The binder covered a patch of 30S ribosomal protein S8 from Candidatus Parvarchaeota where a helix, the loop leading into it and a neighbouring strand presented both hydrophobic and polar groups. All structures and binding outcomes described here came from computation, not measurement.

Target sequence: MTDQVSNALNVIFTSKISAKKECIITPMSNFILKILDIMNKGGYIDKYEVINDARGGFIKVTMNENLNKCKSIRPRLPVKINEIQKYEERFLPAIGFGMLIISTSKGLMTNAEARQNGIGGNLIAYVY

Starting nanobody: EVQLVESGGGLVQAGGSLRLSCVASGITVEDANLAWYRQPPGNERDWVATIVLSSRSYADSVKGRFTVSRDNAKNTLYLQMNSLEPEDTATYYCWDHDNKIWGQGTLVTVSS

Computed backbone of the complex, before any changes:
């Protein structure tokens, strides 16, 4: 079940539409933290901070202007290295614009990183 | 097995600085979700700082004075504590969030 990923990305997108400066993601998981780290390194959010409290912690995401859309891809679609372009065209608005987040045997990475590593995986999300 | 061993505690005067170390074994600190907590005498453990991936976060009471960092080559987590105050007196623990493992703690005493 990928409800946590879908919920987290929906909160971020809704916060972007509402022009909020920050949003809160709960519950925290390593999978969600890795997705946020990829989005941060891609420039789609300013930062994310893990706040540990007595209730198990939460993530504070600082928004910026670069994010237009993010969404979980359901179902998790397997993708071979030679199929990445097909899914870029399906989910992203233009060639070379945005990114796909792919779960591979080497961990979560972008479509560009998957190409560099010559590996495929399962589609998790798109961001642009 | 996962082990966390803190060191670097001691007695320091108010306004002073101290760097705590937490040497890890059984995990790779580069990949880990690690935190510092502290337990003042007679009180519960309070969160101090977290380091995970590229994120660094701090409790409000220590922001601007404490810095969390790591040295991946030494598999060690650090807490740099500057501008120490008597209220910072506590036993400091490192915490591995994923494995639910505490270190043994290191005592920091800040005298006025």
């Amino acid at each position: 079940m990928t409800d946590q990923v879908s919920n987290a990305l929906n909160v971020i997108f809704t916060s972007k539409i509402s022009a909020k400066k920050e949003c809160i993601i709960t519950p925290m998981s390593n999978f969600i933290l890795k997705i946020l780290d990829i989005m941060n390194k891609g420039g789609y959010i300013d930062k994310y901070e893990v706040i540990n409290d007595a209730r198990g912690g939460f993530i504070k995401v600082t928004m910026n202007e670069n994010l237009n859309k993010c969404k979980s891809i359901r179902p998790r679609l397997p993708v071979k290295i030679n199929e990445i372009q097909k899914y870029e065209e399906r989910f992203l608005p233009a060639i070379g614009f945005g990114m796909l987040i792919i779960s591979t045997s080497k961990g979560l990475m972008t479509n560009a990183e998957a190409r560099q590593n010559g590996i495929g995986g399962n589609l998790i999300a798109y961001v642009y | 097995e996962v082990q966390l061993v803190e060191s670097g505690g001691g007695l320091v005067q108010a306004g002073g600085s101290l760097r705590l170390s937490c040497v890890a074994s059984g995990i790779t600190v580069e990949d880990a979700n690690l935190a510092w907590y502290r337990q003042p005498p007679g009180n519960e453990r309070d969160w101090v700082a977290t380091i995970v991936l590229s994120s660094r976060s701090y409790a409000d009471s220590v922001k601007g004075r404490f810095t969390v960092s790591r040295d991946n080559a030494k598999n060690t987590l650090y807490l740099q504590m500057n501008s120490l105050e008597p209220e910072d007196t506590a036993t400091y623990y490192c915490w591995d969030h994923d494995n639910k493992i505490w270190g043994q703690g290191t005592l920091v005493t800040v005298s006025s």

Residues were numbered sequentially along each chain, not by an antibody scheme. The binder's CDR2 lay against the target's helix at L33, K34 and D37 and its strand from Y48 to V50. Framework residue W47 met target I51 and N52, while CDR3 reached target M28 and N30. Each step was compared with the working design, the best one up to that point.

The first edit was L53F, in CDR2, where the leucine rested against target L33, K34 and D37. Given this edit, the binder was predicted to bind better. Phenylalanine kept all three contacts, although binder V52 lost touch with target V50. The broader ring probably covered more of target L33 and the hydrocarbon stem of K34. L53F entered the working design.

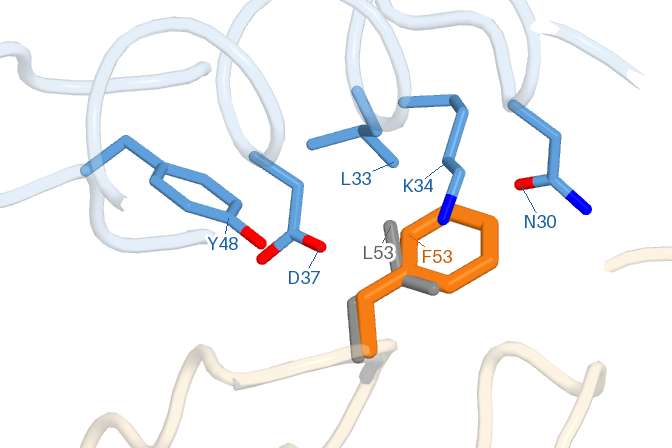
Close-up of L53F with target L33, K34 and D37, showing the old side chain in gray, the new one in orange and the target's residues in blue. Each close-up shows one of several predicted models, with close polar atoms joined by dashes; the description keeps to bonds found in a majority of the models.

F53K then replaced that ring on the target's helix with a flexible, positively charged chain. In this variant, predicted recognition of the target was far poorer, and the binder could not be placed reliably. Lysine might have paired with target D37, but it probably covered target L33 poorly and brought like charge near K34. F53 stayed.

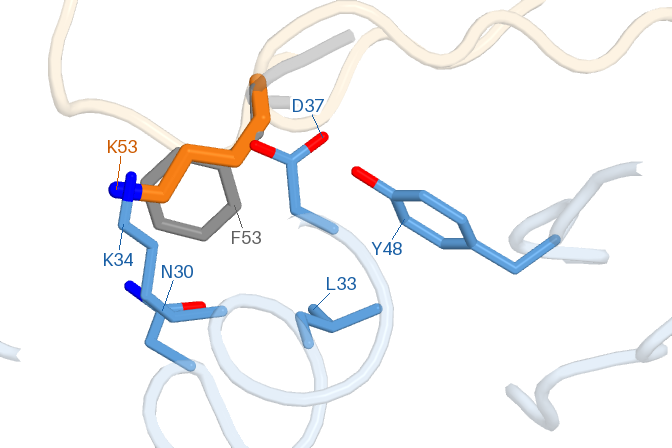
F53K superimposed on the working design's pose, with target L33, K34 and D37.

In CDR3, H97F changed a histidine that lay against target M28. The computed effect on binding was a large reduction. Phenylalanine still met M28 and also reached target N52, but binder S54 lost a backbone hydrogen bond to target Y48. The larger, nonpolar ring may have shifted the binder enough to disturb CDR2. H97 was retained.

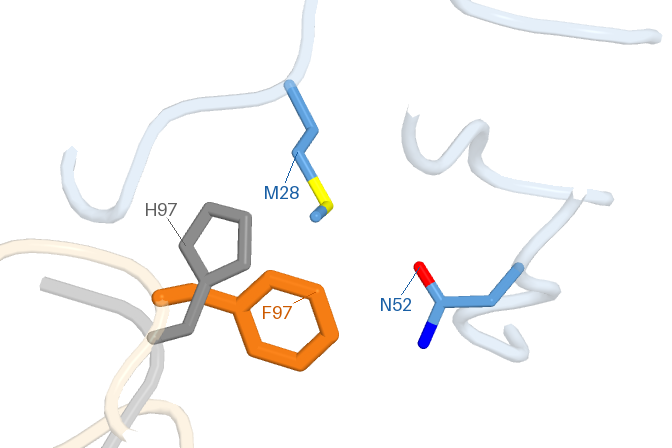
H97F with target M28 and N52.

D31E lengthened a CDR1 aspartate that only grazed target N30. With this edit, the binder was expected to bind about as well as before. Glutamate made the same marginal contact, suggesting that the extra reach found no partner. The edit was not kept.

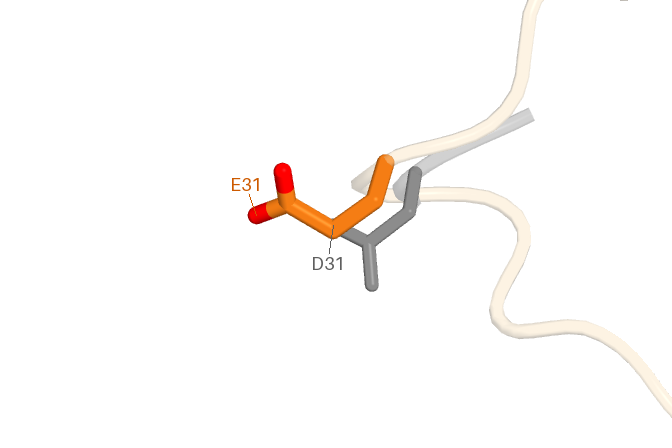
D31E, with no target residue near enough to be drawn.

S55G removed a CDR2 side chain that leaned on target Y48 and hydrogen-bonded to its backbone. Modelled recognition was much poorer, and no dependable binding arrangement emerged. Glycine had no hydroxyl to offer the target's strand and may also have loosened the loop. S55 remained.

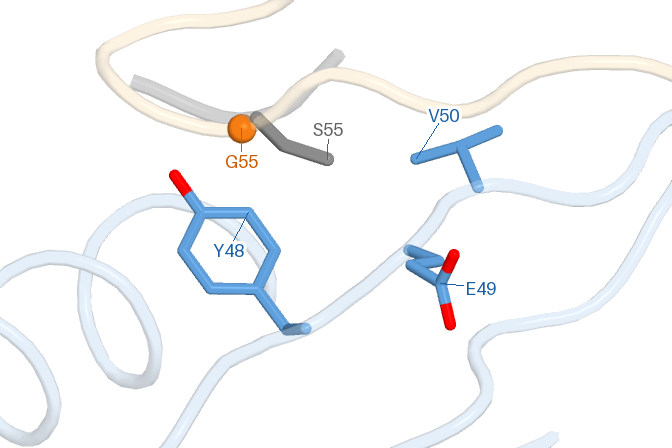
S55G with target Y48, E49 and V50.

N33Q extended a CDR1 asparagine that lay at the edge of contact with target M28, N30 and L33. The predicted effect was an improvement. Glutamine formed a hydrogen bond to target N30, apparently because one more methylene brought the amide within reach. N33Q joined L53F in the working design.

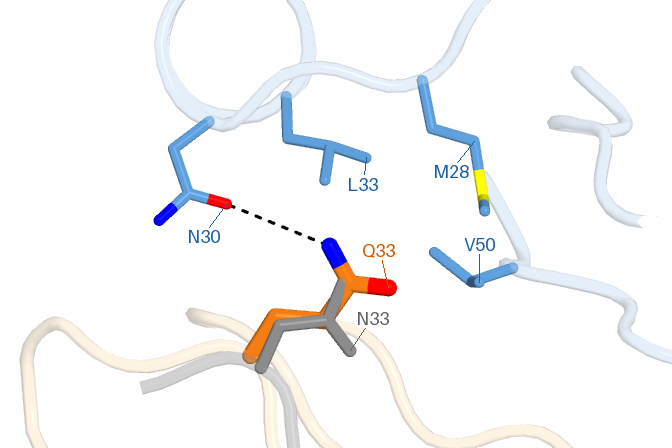
N33Q with target M28, N30 and L33.

S57G altered a CDR2 serine that touched target E49 and hydrogen-bonded to the backbone of target V50. Given this edit, the binder was predicted to bind far worse. Glycine merely brushed V50. Binder S55 picked up a hydrogen bond to that residue's backbone, but this apparently could not replace the serine's hold on the strand. S57 was kept.

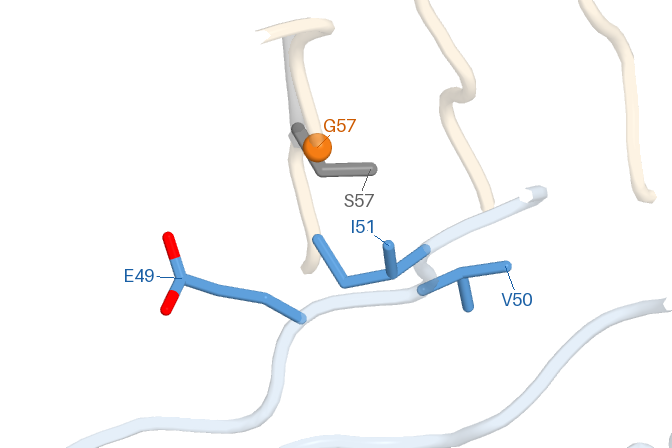
S57G with target E49, V50 and I51.

D98S shortened a CDR3 residue that hydrogen-bonded to target N30. Predicted recognition was essentially intact. Serine lost the bond and made only faint contact with N30, so the bond probably contributed little, perhaps because water could replace it. The working design kept D98.

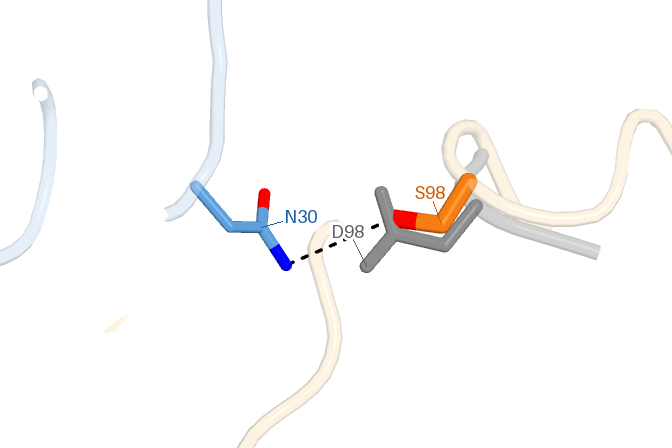
D98S with target N30.

S55R put a long, charged side chain in place of the binder's serine bonded to the backbone of target Y48. The computed effect on binding was a steep reduction, with no trustworthy placement on the target. Although the target had acidic residues nearby, arginine was probably too large to reproduce serine's close approach. The edit was discarded.

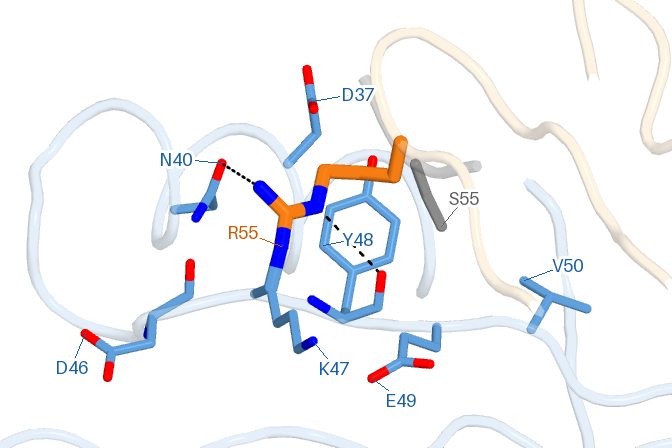
S55R with target D37, D46, Y48 and E49.

S55P exchanged the same serine, beside target Y48, for a rigid ring. The binder was expected to bind much worse with proline, and its position became uncertain. Proline could not donate a hydrogen bond and restricted the backbone. Together, the glycine, arginine and proline variants suggested a need for a small hydrogen-bond donor, and S55 stayed.

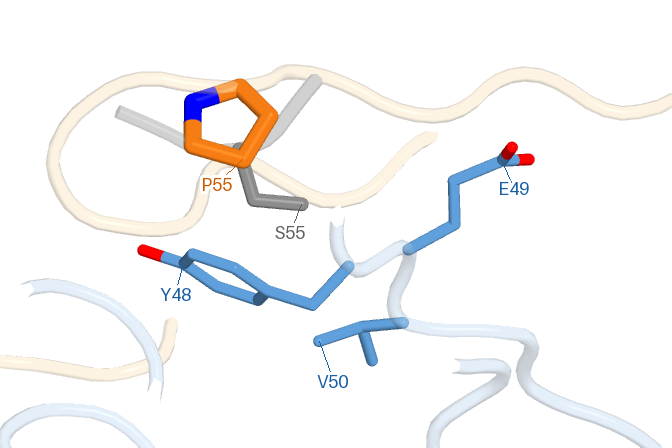
S55P with target Y48, E49 and V50.

One step combined F53Q and S57W, changing the ring against target L33, K34 and D37 and the serine against target E49 and V50. Predicted recognition was far poorer, and no reliable complex was obtained. Glutamine reduced hydrophobic cover on the helix, while tryptophan exchanged a hydroxyl for bulk at the strand. Either or both could have been responsible, and neither was kept.

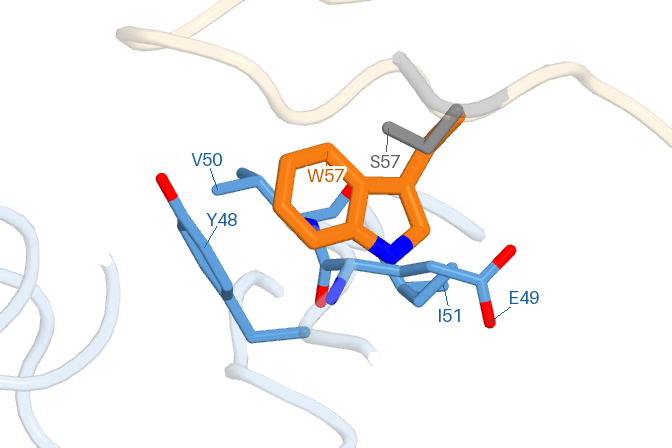
S57W, from the double variant superimposed on the working design's pose, with target E49, V50 and I51.

Q33K replaced the CDR1 amide bonded to target N30 with a charged amine. The modelled effect on binding was a large reduction. Lysine lost the hydrogen bond and only skimmed target M28, N30 and L33. Since asparagine had seemed too short, the position probably needed both glutamine's reach and its neutral amide. Q33 remained.

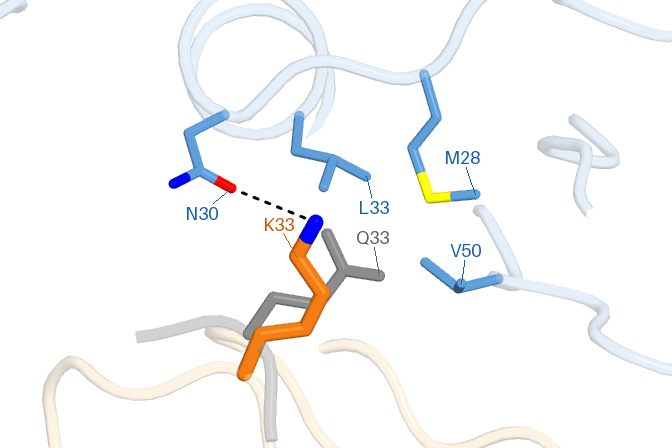
Q33K with target M28, N30 and L33.

F53D placed a short acid where the binder's ring met target L33, K34 and D37. With this edit, the binder was predicted to bind far worse and could not be positioned with any certainty. Any attraction to target K34 was probably outweighed by lost hydrophobic contact and repulsion from target D37. The edit was dropped.

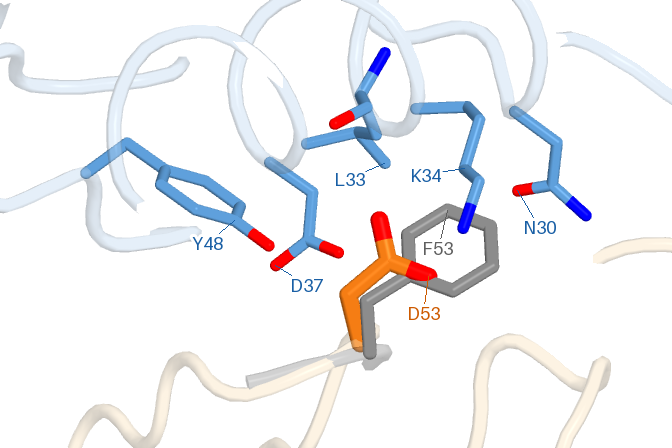
F53D superimposed on the working design's pose, with target L33, K34 and D37.

T50H in CDR2 and D98N in CDR3 came together. At this stage the threonine touched only target V50, and the aspartate hydrogen-bonded to target N30. In the double variant, predicted recognition was better. Histidine kept the V50 contact and hydrogen-bonded to target N52, while asparagine preserved the bond to N30. Binder D31 also gained a backbone hydrogen bond to target N30, and binder Q33 settled against target L33. The fit seemed closer overall, but neither edit could be credited alone. Both entered the working design.

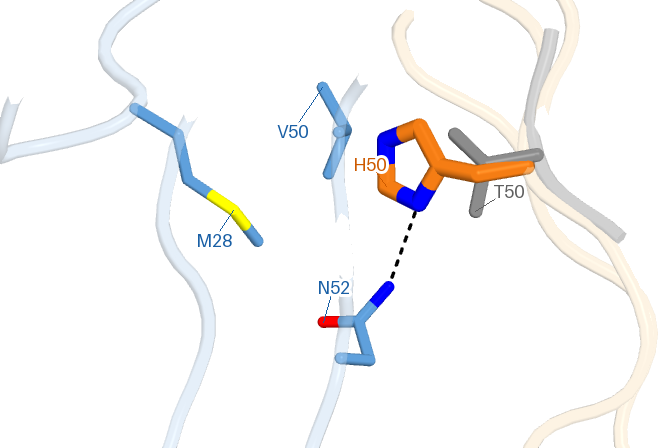
T50H with target M28, V50 and N52.

F53Y and S57G were paired, adding a hydroxyl to the ring on target L33, K34 and D37 and removing the side chain beside target E49 and V50. The computed effect on binding was a sharp reduction, leaving the binder's placement unresolved. S57G had already been very costly alone, so this step said little about tyrosine. Neither edit was adopted.

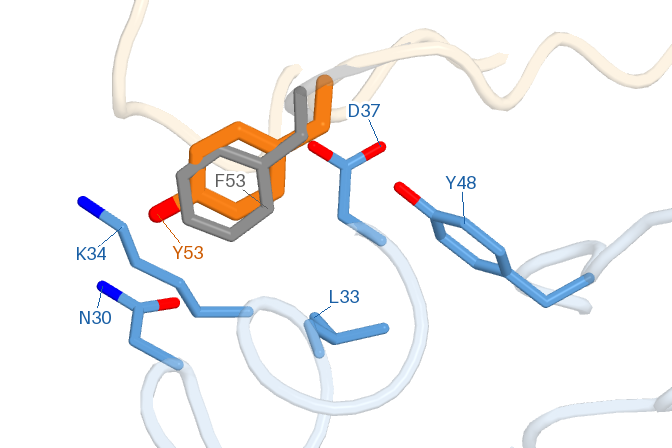
F53Y with target L33, K34 and D37.

F53S reduced the binder's ring against target L33, K34 and D37 to a small polar group. The binder was expected to bind far worse, and no convincing arrangement was found. Because uncharged serine fared like lysine and aspartate, the common cause was probably the loss of hydrophobic bulk. F53 was retained.

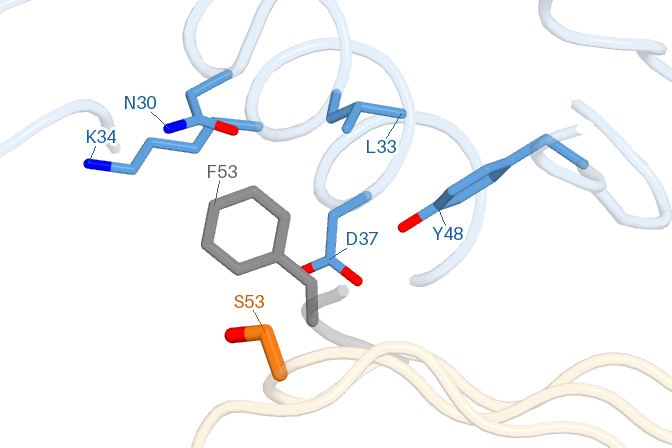
F53S superimposed for comparison with target L33, K34 and D37.

V52M lengthened a CDR2 valine that rested on target L33. Predicted recognition was much poorer. Methionine touched target N30 as well as L33, but two hydrogen bonds disappeared, from the binder's D31 backbone to target N30 and from binder H50 to target N52. The longer chain may have wedged the surfaces apart. V52 stayed.

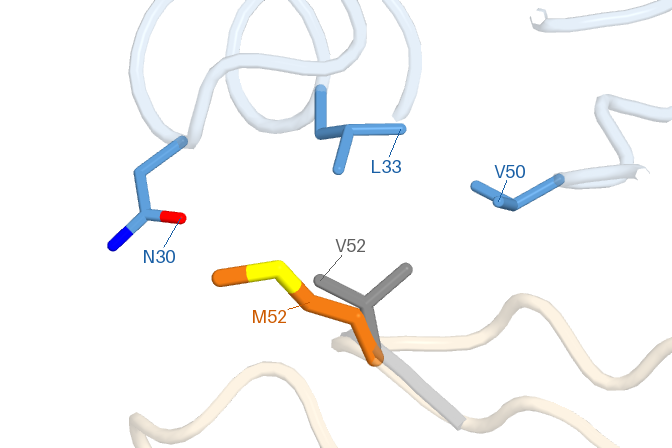
V52M with target N30, L33 and V50.

The best design overall carried N33Q, T50H, L53F and D98N. It was predicted to bind far better than the starting nanobody, and its interface was modelled with confidence.

Final sequence: EVQLVESGGGLVQAGGSLRLSCVASGITVEDAQLAWYRQPPGNERDWVAHIVFSSRSYADSVKGRFTVSRDNAKNTLYLQMNSLEPEDTATYYCWDHNNKIWGQGTLVTVSS

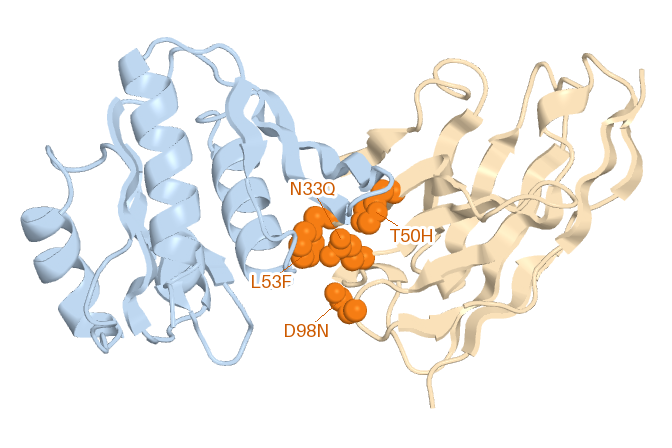
The whole final complex, with the target in pale blue, the binder in pale orange and the side chains that differ from the start as orange spheres.

On the target's helix, the predictions favored hydrophobic cover: phenylalanine at binder position 53 across target L33, K34 and D37, with a compact valine at binder position 52. Along the strand they favored small hydrogen-bonding side chains, with binder S55 and S57 engaging the backbone of target Y48 and V50. Binder S54, which bonded to target D37 and Y48, and binder W47, against target I51 and N52, also contributed contacts but were never varied.

Near target M28 and N30, the predictions favored glutamine at binder position 33, which finally hydrogen-bonded to both, and histidine over phenylalanine at binder position 97. The binder's H50 and N98 were favored as a pair, bonding to target N52 and N30 respectively, while binder positions 31 and 98 each tolerated a single edit. The changes to avoid, by these predictions, were charged or small polar residues at binder position 53, loss of the serine at 55 or 57, lysine at 33, and added bulk at 52 or 97, where a new contact came at the expense of existing hydrogen bonds.